The target is a heavy metal transport/detoxification protein from Aquificaceae.

Target sequence: MREIRLKVEGMTCQHCVQRVRTALLQVEGVSWVDVNLEEGTVTVKVEDNVPLESLREAIESYNYRVAGEV

Starting nanobody (VHH) sequence: QVQLVESGGGLVQAGGSLRLSCAASGSTDSLISEGWYRQAPGKERELVAAINILGDGIYYADSVKGRFTISRDNAKNTVYLQMNSLKPEDTAVYYCAAQSISAFDFYWGQGTQVTVSS

Backbone model:
Amino acid sequence: MREIRLKVEGMTCQHCVQRVRTALLQVEGVSWVDVNLEEGTVTVKVEDNVPLESLREAIESYNYRVAGEV
Amino acid sequence: QVQLVESGGGLVQAGGSLRLSCAASGSTDSLISEGWYRQAPGKERELVAAINILGDGIYYADSVKGRFTISRDNAKNTVYLQMNSLKPEDTAVYYCAAQSISAFDFYWGQGTQVTVSS
Repeated sequence: MREIRLKVEGMTCQHCVQRVRTALLQVEGVSWVDVNLEEGTVTVKVEDNVPLESLREAIESYNYRVAGEV
Repeated sequence: QVQLVESGGGLVQAGGSLRLSCAASGSTDSLISEGWYRQAPGKERELVAAINILGDGIYYADSVKGRFTISRDNAKNTVYLQMNSLKPEDTAVYYCAAQSISAFDFYWGQGTQVTVSS
């Protein structure tokens, strides 16, 4: 299990936070999600076998952009 | 609409064990993930363990791996933290927390004190 921290662009409000958190928590192997709206970062606790691409797809399906891992 | 009630804290000697419980009530169908945070005096609150309600994701902080086990009884809507091989450094207030599809913030319990004496 590991922690992945992503820089995410386009999150502007608390509804964005809820949307991103809910989307990531439905990815198999994700156990906890913490969104920092002020920094524009998302921290994900996830099983080692879950590819970063799965997290990126969940976030970007709502038209946010994953700028990279931080 | 969700209430979390912790129990099981107390005073224990180093090397001992405690089992914390977190009973959830209310609109529990909206919960997706549950976990345990702890906060020692003068320290930042840290996520210690977390479990996805579906059981397909579990997290432990490095400081507790191999000593703590998180589990869930779905029938009772209760999450447990089995704490073995306790160290004085584990002394903290332990908070149950939950993430929901319907809430902007986490749900939090009131906290239970765990004190490990040397």

Every structure and every effect on binding described here is a computational prediction, not a measurement.

## Round 1: Tyr59Ile/Ser102Lys

The binder edits Tyr59Ile/Ser102Lys make the modelled interface deteriorate sharply, so the starting design remains the running best. Tyr59, in CDR2, rests against the target's Met1 and Lys45, while Ser102, in CDR3, only grazes the target's Gln18. The variant cannot be placed reliably on the target, leaving no new contacts to interpret. Losing the aromatic ring may matter, but either edit could be responsible.

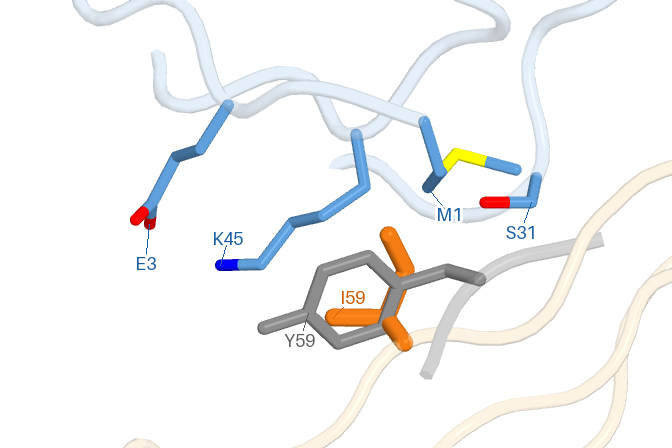
Tyr59Ile, with the old side chain in gray, the new one in orange, and target Met1, Glu3, Ser31 and Lys45 in blue. The close-ups each come from a single predicted structure, whose polar contacts are dashed; the text counts only contacts that most of the models share.

## Round 2: Ser33Ala

Ser33Ala, in CDR1, outperforms the starting design in silico and becomes the running best. The serine hydrogen-bonds to the backbone of target Ser31 and lies against target Trp32. Alanine gives up that bond but touches both Trp32 and Leu25, suggesting that this hydrophobic spot prefers a methyl group to a hydroxyl.

Nearby, binder Ile32 gains contact with target Arg21, and binder Asn52 with target Leu25 and Ser31. In exchange, CDR3 loses its contact from Gln99 to Leu25 and its backbone bond from Ile101 to target Gln18.

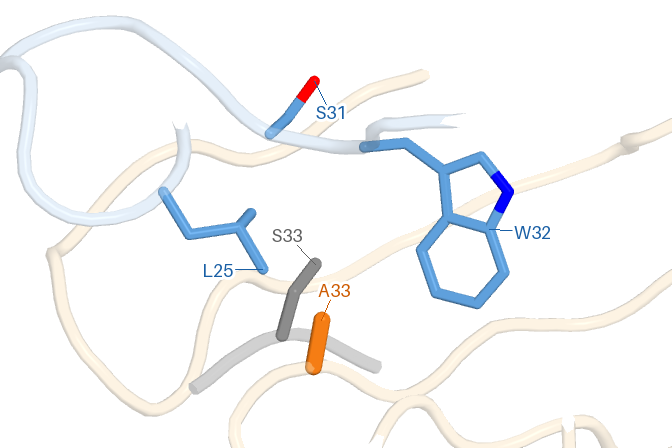
Ser33Ala beside target Leu25, Ser31 and Trp32.

## Round 3: Ala103Ser

Ala103Ser leaves the modelled interface essentially unchanged and is not kept. Both residues at this CDR3 position hydrogen-bond to target Arg21 through their backbone, so the added hydroxyl appears to contribute little.

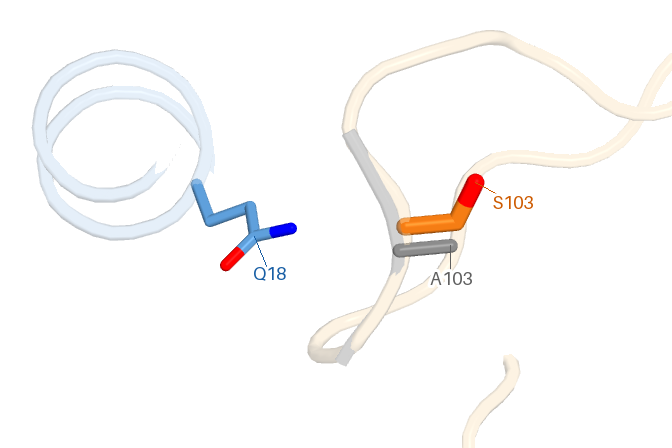
Ala103Ser with target Gln18.

## Round 4: Ile32Glu/Phe104Ser

Ile32Glu/Phe104Ser underperforms the running best in silico by a wide margin. In CDR1, Ile32 lies across Arg21, Thr22 and Leu25 of the target helix, whereas glutamate reaches only Leu25. Binder Asn52 also loses its hydrogen bond to the Leu25 backbone and its packing against Leu25 and Ser31.

In CDR3, Ser104 preserves the phenylalanine's contact with target Gln14 and its backbone bond to Arg21. A charge at the hydrophobic position 32 is therefore the likelier problem, although the edits are not tested separately.

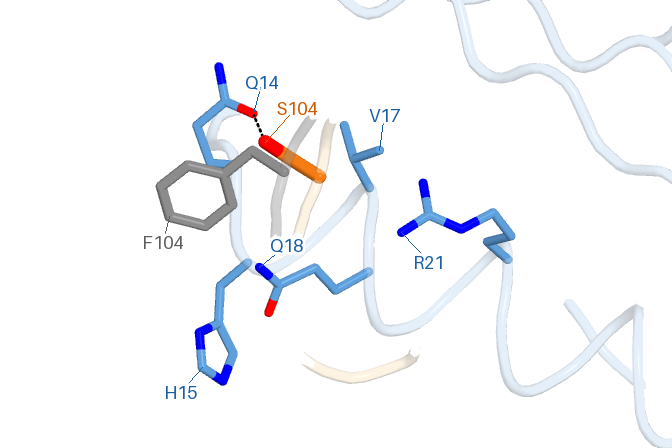
Phe104Ser with target Gln14, His15, Val17, Gln18 and Arg21.

## Round 5: Leu54Ala/Phe104Tyr

With Leu54Ala/Phe104Tyr, the modelled interface deteriorates, and neither edit is kept. Leu54, in CDR2, covers target Leu25 and Gln26, but the shorter alanine makes no consistent contact, and binder Asn52 slips off target Ser31. Tyr104 retains the phenylalanine's contacts and adds target Val17. Lost CDR2 packing could explain the result, though the tyrosine may carry its own cost.

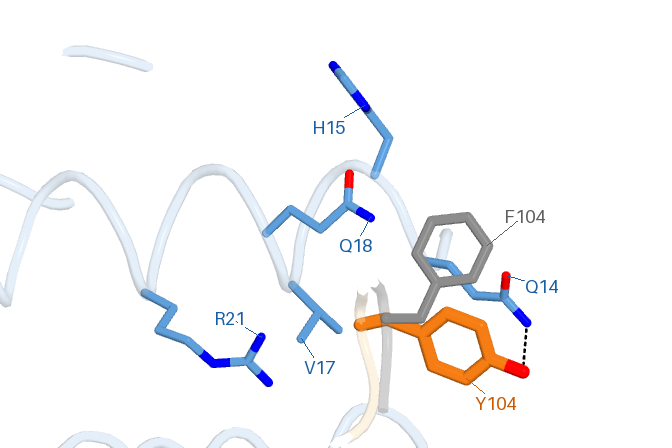
Phe104Tyr with target Gln14, His15, Val17, Gln18 and Arg21.

## Round 6: Ser102Asp

Ser102Asp performs on a par with the running best in silico and is set aside. Serine and aspartate make the same backbone hydrogen bond to target Gln18, and the new negative charge finds no evident partner.

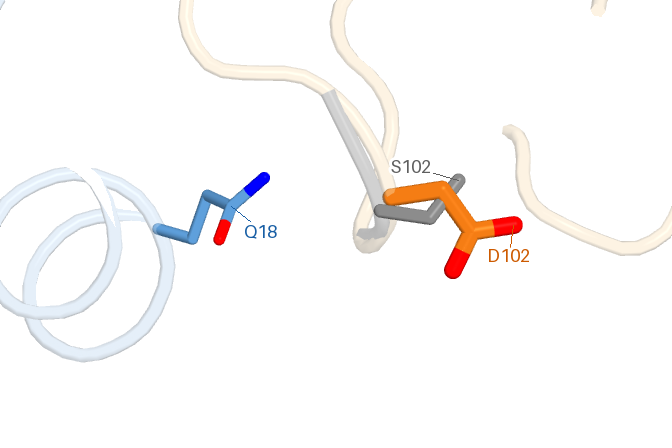
Ser102Asp beside target Gln18.

## Round 7: Gly55Arg/Phe104Ser

Gly55Arg/Phe104Ser improves the modelled interface, and both edits join Ala33 in the running best. In CDR2, Gly55 only brushes target Leu25, while arginine lies against target Gln26 and hydrogen-bonds to its backbone. Ser104 keeps the backbone bond to target Arg21 and the contact with Gln14, adding a hydrogen bond to Gln14 and packing against Val17.

Both positions gain contacts, so neither can take sole credit. The presence of Ser104 here does strengthen the suspicion that Ile32Glu is the harmful edit in round 4.

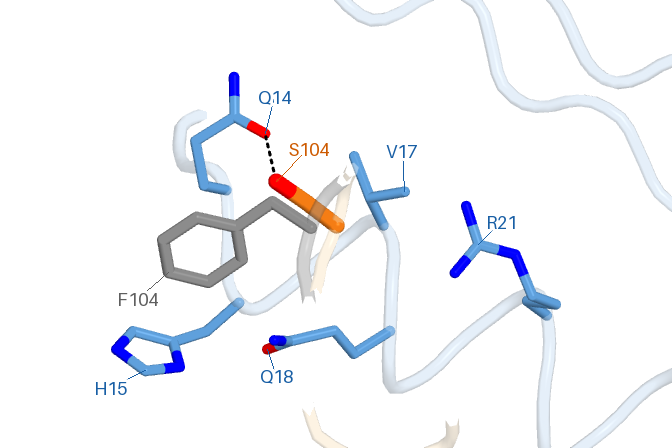
Phe104Ser alongside target Gln14, His15, Val17, Gln18 and Arg21.

## Round 8: Ser100Asn/Ser104Tyr

The CDR3 pair Ser100Asn/Ser104Tyr underperforms in silico and is dropped. The backbone of Ser100 hydrogen-bonds to target Arg21, which Asn100 scarcely reaches. Tyr104 extends to target Leu37 but gives up the hydrogen bond to Gln14. The extra packing apparently does not repay the changes to the loop's polar contacts.

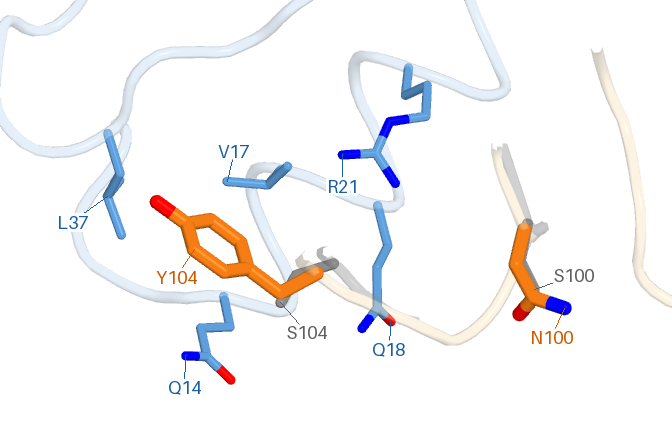
Ser100Asn and Ser104Tyr with target Gln14, Val17, Gln18, Arg21 and Leu37.

## Round 9: Gly35Val/Ala103Ser

After Gly35Val/Ala103Ser, the modelled interface deteriorates severely, and the running best stands. Ser103 keeps the backbone bond to target Arg21 and is neutral alone in round 3, which points to position 35 in CDR1.

Valine there presses on target Trp32, which glycine hardly touches, but binder Tyr37 and Ala97 lose their packing on that ring, and binder Phe106 leaves Arg21. The glycine probably provides room for the tryptophan. A new salt bridge from binder Arg55 to target Glu28 and a backbone bond from binder Ile58 to target Ser31 do not compensate.

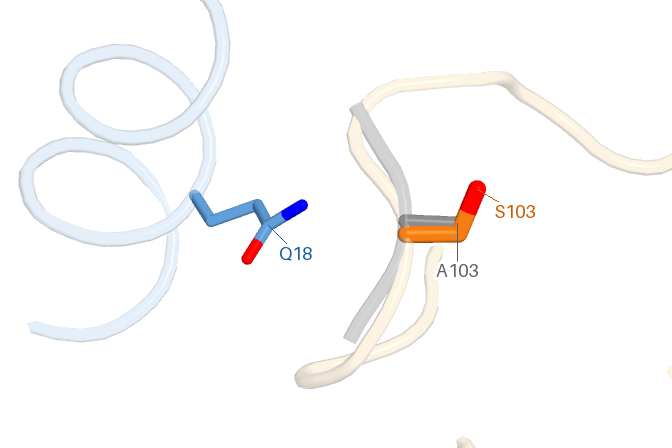
Ala103Ser shown with target Gln18.

## Round 10: Tyr59Gln/Ser104Glu

Tyr59Gln/Ser104Glu heavily underperforms the running best in silico. Gln59 stays on target Met1 but trades Lys45 for Ser31, Val46 and Glu47. Glu104 keeps its contacts with target Val17 and Arg21 while losing Gln14 entirely. A flexible amide may be a poor substitute for the broad tyrosine ring, even with more neighbours, but the glutamate could also be at fault.

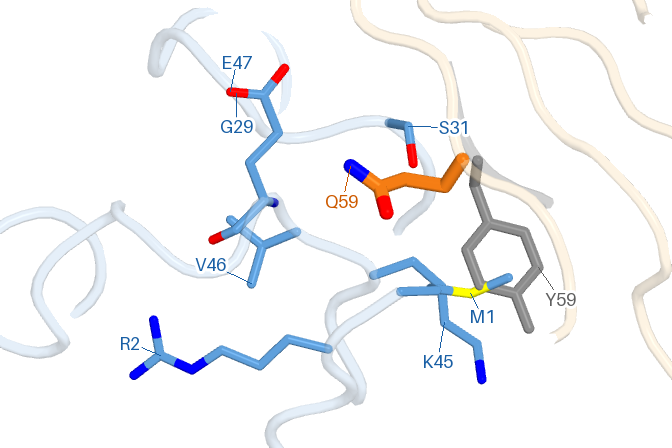
Tyr59Gln with target residues including Met1, Ser31, Lys45, Val46 and Glu47.

## Round 11: Ala33Pro/Ser100Thr

Ala33Pro/Ser100Thr causes a steep deterioration of the modelled interface and is discarded. In the running best, Ala33 nestles against target Leu25 and Trp32, and the Ser100 backbone bonds to target Arg21. The variant has no dependable bound arrangement to compare. Proline restricts the backbone and threonine branches close to it, so either might distort its loop.

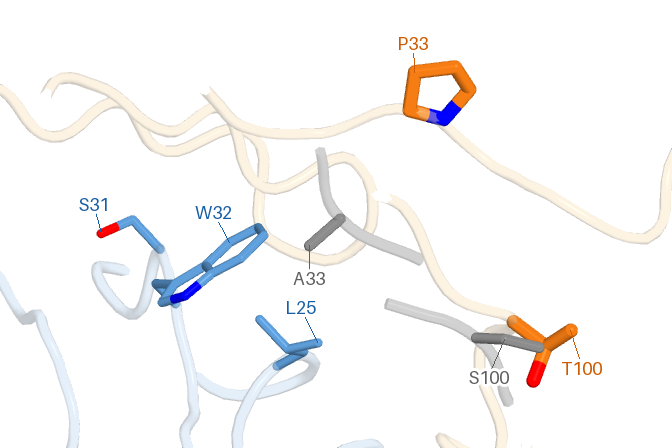
The Ala33Pro/Ser100Thr variant laid onto the earlier design's pose, with target Leu25, Ser31 and Trp32.

## Round 12: Ile32Arg/Asn52Ser

In silico, Ile32Arg/Asn52Ser greatly underperforms the running best. Like the earlier glutamate, Arg32 keeps target Leu25 but loses Arg21 and Thr22. In CDR2, Asn52 hydrogen-bonds to the backbones of target Leu25 and Val30, whereas the shorter serine only skims Val30 and Ser31.

Binder Ala33 and Leu54 also come off Leu25, and Arg55 loses its packing on target Gln26. Despite new backbone bonds from binder Ile58 and Ile101, the pair seems to loosen the whole cluster around Leu25.

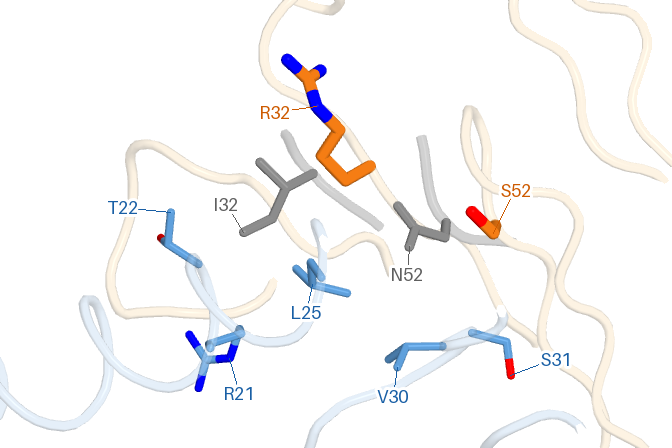
Ile32Arg and Asn52Ser with target Arg21, Thr22, Leu25, Val30 and Ser31.

## Round 13: Ile101Tyr/Ser104Gly

With Ile101Tyr/Ser104Gly, the modelled interface holds about level, so the running best is unchanged. Tyr101 rests on target Thr22 just as isoleucine does. Gly104 loses target Gln14 and Val17 but retains the backbone bond to Arg21. Unless the tyrosine masks a loss, the side-chain contacts of Ser104 are dispensable, which cautions against blaming rounds 8 and 10 on the missing Gln14 bond.

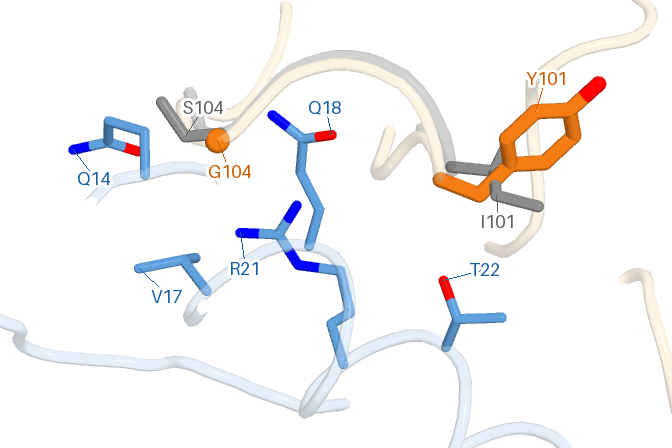
Ile101Tyr and Ser104Gly with target Gln14, Val17, Gln18, Arg21 and Thr22.

## Round 14: Ala33Val/Phe106Leu

Ala33Val/Phe106Leu underperforms drastically in silico and is rejected. Both original residues touch target Trp32, with Ala33 also meeting Leu25, and Phe106, in CDR3, meeting target Arg21 and Asp34. No trustworthy placement emerges for the variant. Valine may crowd the tryptophan, or leucine may cover it less well than an aromatic ring does.

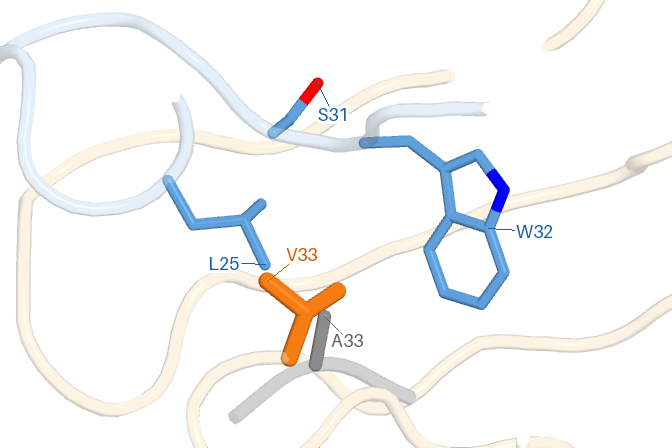
Ala33Val beside target Leu25, Ser31 and Trp32.

## Round 15: Ile58Thr/Ile101Ser

Ile58Thr/Ile101Ser outperforms the running best in silico, and both edits are carried forward. Position 58, in CDR2, makes only glancing contact before and after, while Ser101 largely gives up the isoleucine's packing on target Thr22. These local contacts do not explain the gain.

Elsewhere, binder Leu54 regains target Gln26 and binder Arg55 adds a hydrogen bond to it. CDR2 may be settling more favorably, even though its Asn52 loses target Ser31 and its Asp56 approaches the similarly charged target Glu28.

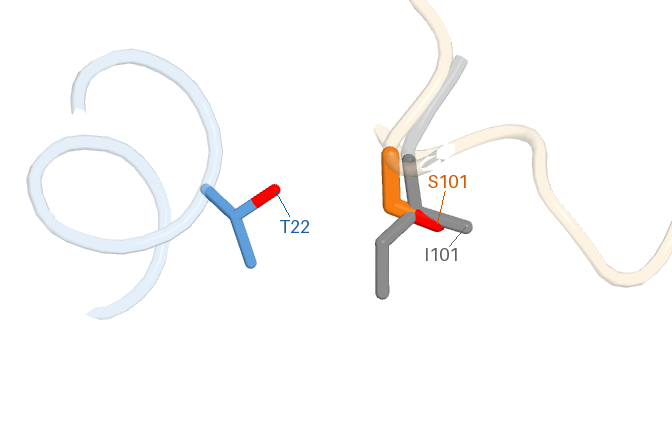
Ile101Ser beside target Thr22.

## Round 16: Ser100Ala/Ala103Ser

Under Ser100Ala/Ala103Ser, the modelled interface deteriorates, and the pair is not kept. Ala100 loses the backbone bond to target Arg21, while Ser103 again preserves its own, making position 100 the likelier cause. The effects reach CDR2, where Arg55 loses a hydrogen bond to target Gln26 and contact with Glu28, and Asp56 loses its backbone bond with target Gly29.

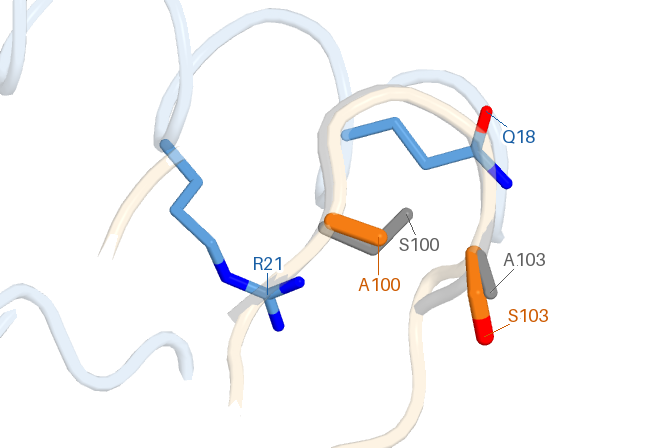
Ser100Ala and Ala103Ser with target Gln18 and Arg21.

## Round 17: Ser100Tyr

Ser100Tyr, on its own, underperforms the running best in silico by a large margin. The backbone bond to target Arg21 survives, so that bond alone cannot explain the preference for serine. Binder Arg55 again loses a hydrogen bond to target Gln26 and its contact with Glu28, and new contacts with target Ser31 and Thr22 bring no rescue. Serine may support a CDR3 shape that seats the rest of the binder well.

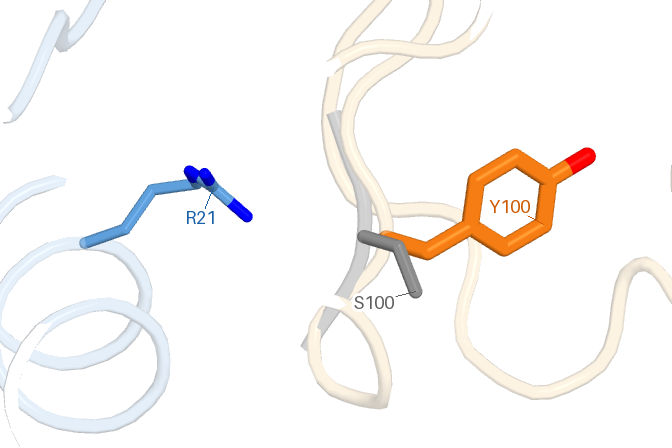
Ser100Tyr beside target Arg21.

## The final design

The overall best is the design from round 15, carrying Ser33Ala/Gly55Arg/Ile58Thr/Ile101Ser/Phe104Ser. It far outperforms the starting design in silico, and its interface is predicted with confidence.

Final sequence: QVQLVESGGGLVQAGGSLRLSCAASGSTDSLIAEGWYRQAPGKERELVAAINILRDGTYYADSVKGRFTISRDNAKNTVYLQMNSLKPEDTAVYYCAAQSSSASDFYWGQGTQVTVSS

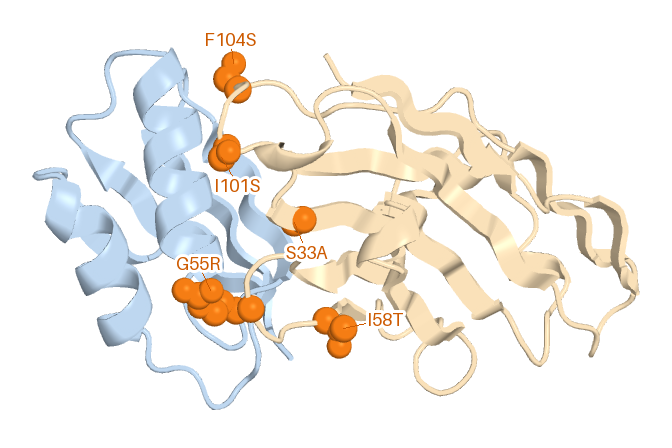
The final complex, with the target in pale blue, the binder in pale orange, and side chains that differ from the start as orange spheres.

## What this target wants

The predictions favor a close fit around target Trp32, supplied by binder Ala33, Tyr37, Leu47, Ala50, Ala97, Gln99 and Phe106. Alanine at position 33 is the only improvement isolated by a single edit, and Gly35 appears to leave necessary space. Beside this cluster, an aromatic Tyr59 seems to suit target Met1 and Lys45.

Around target Leu25 and Gln26, the favored binder has hydrophobic Ile32 and Leu54, an Asn52 amide that reaches the target backbone, and a long, hydrogen-bonding Arg55. Target Arg21 is held by the CDR3 backbone at positions 100, 103 and 104. Serine is preferred at 100, and small residues suffice at 103 and 104. The peripheral binder positions 58, 101 and 102 can accept polar side chains.

The predictions argue against charge at binder position 32, added bulk at 33 or 35, shorter side chains at 52 or 54, loss of the rings at 59 or 106, and tyrosine or glutamate at 104. Those warnings rest on paired edits and remain inferences, whereas the large predicted cost of replacing Ser100 with tyrosine is shown by that edit alone.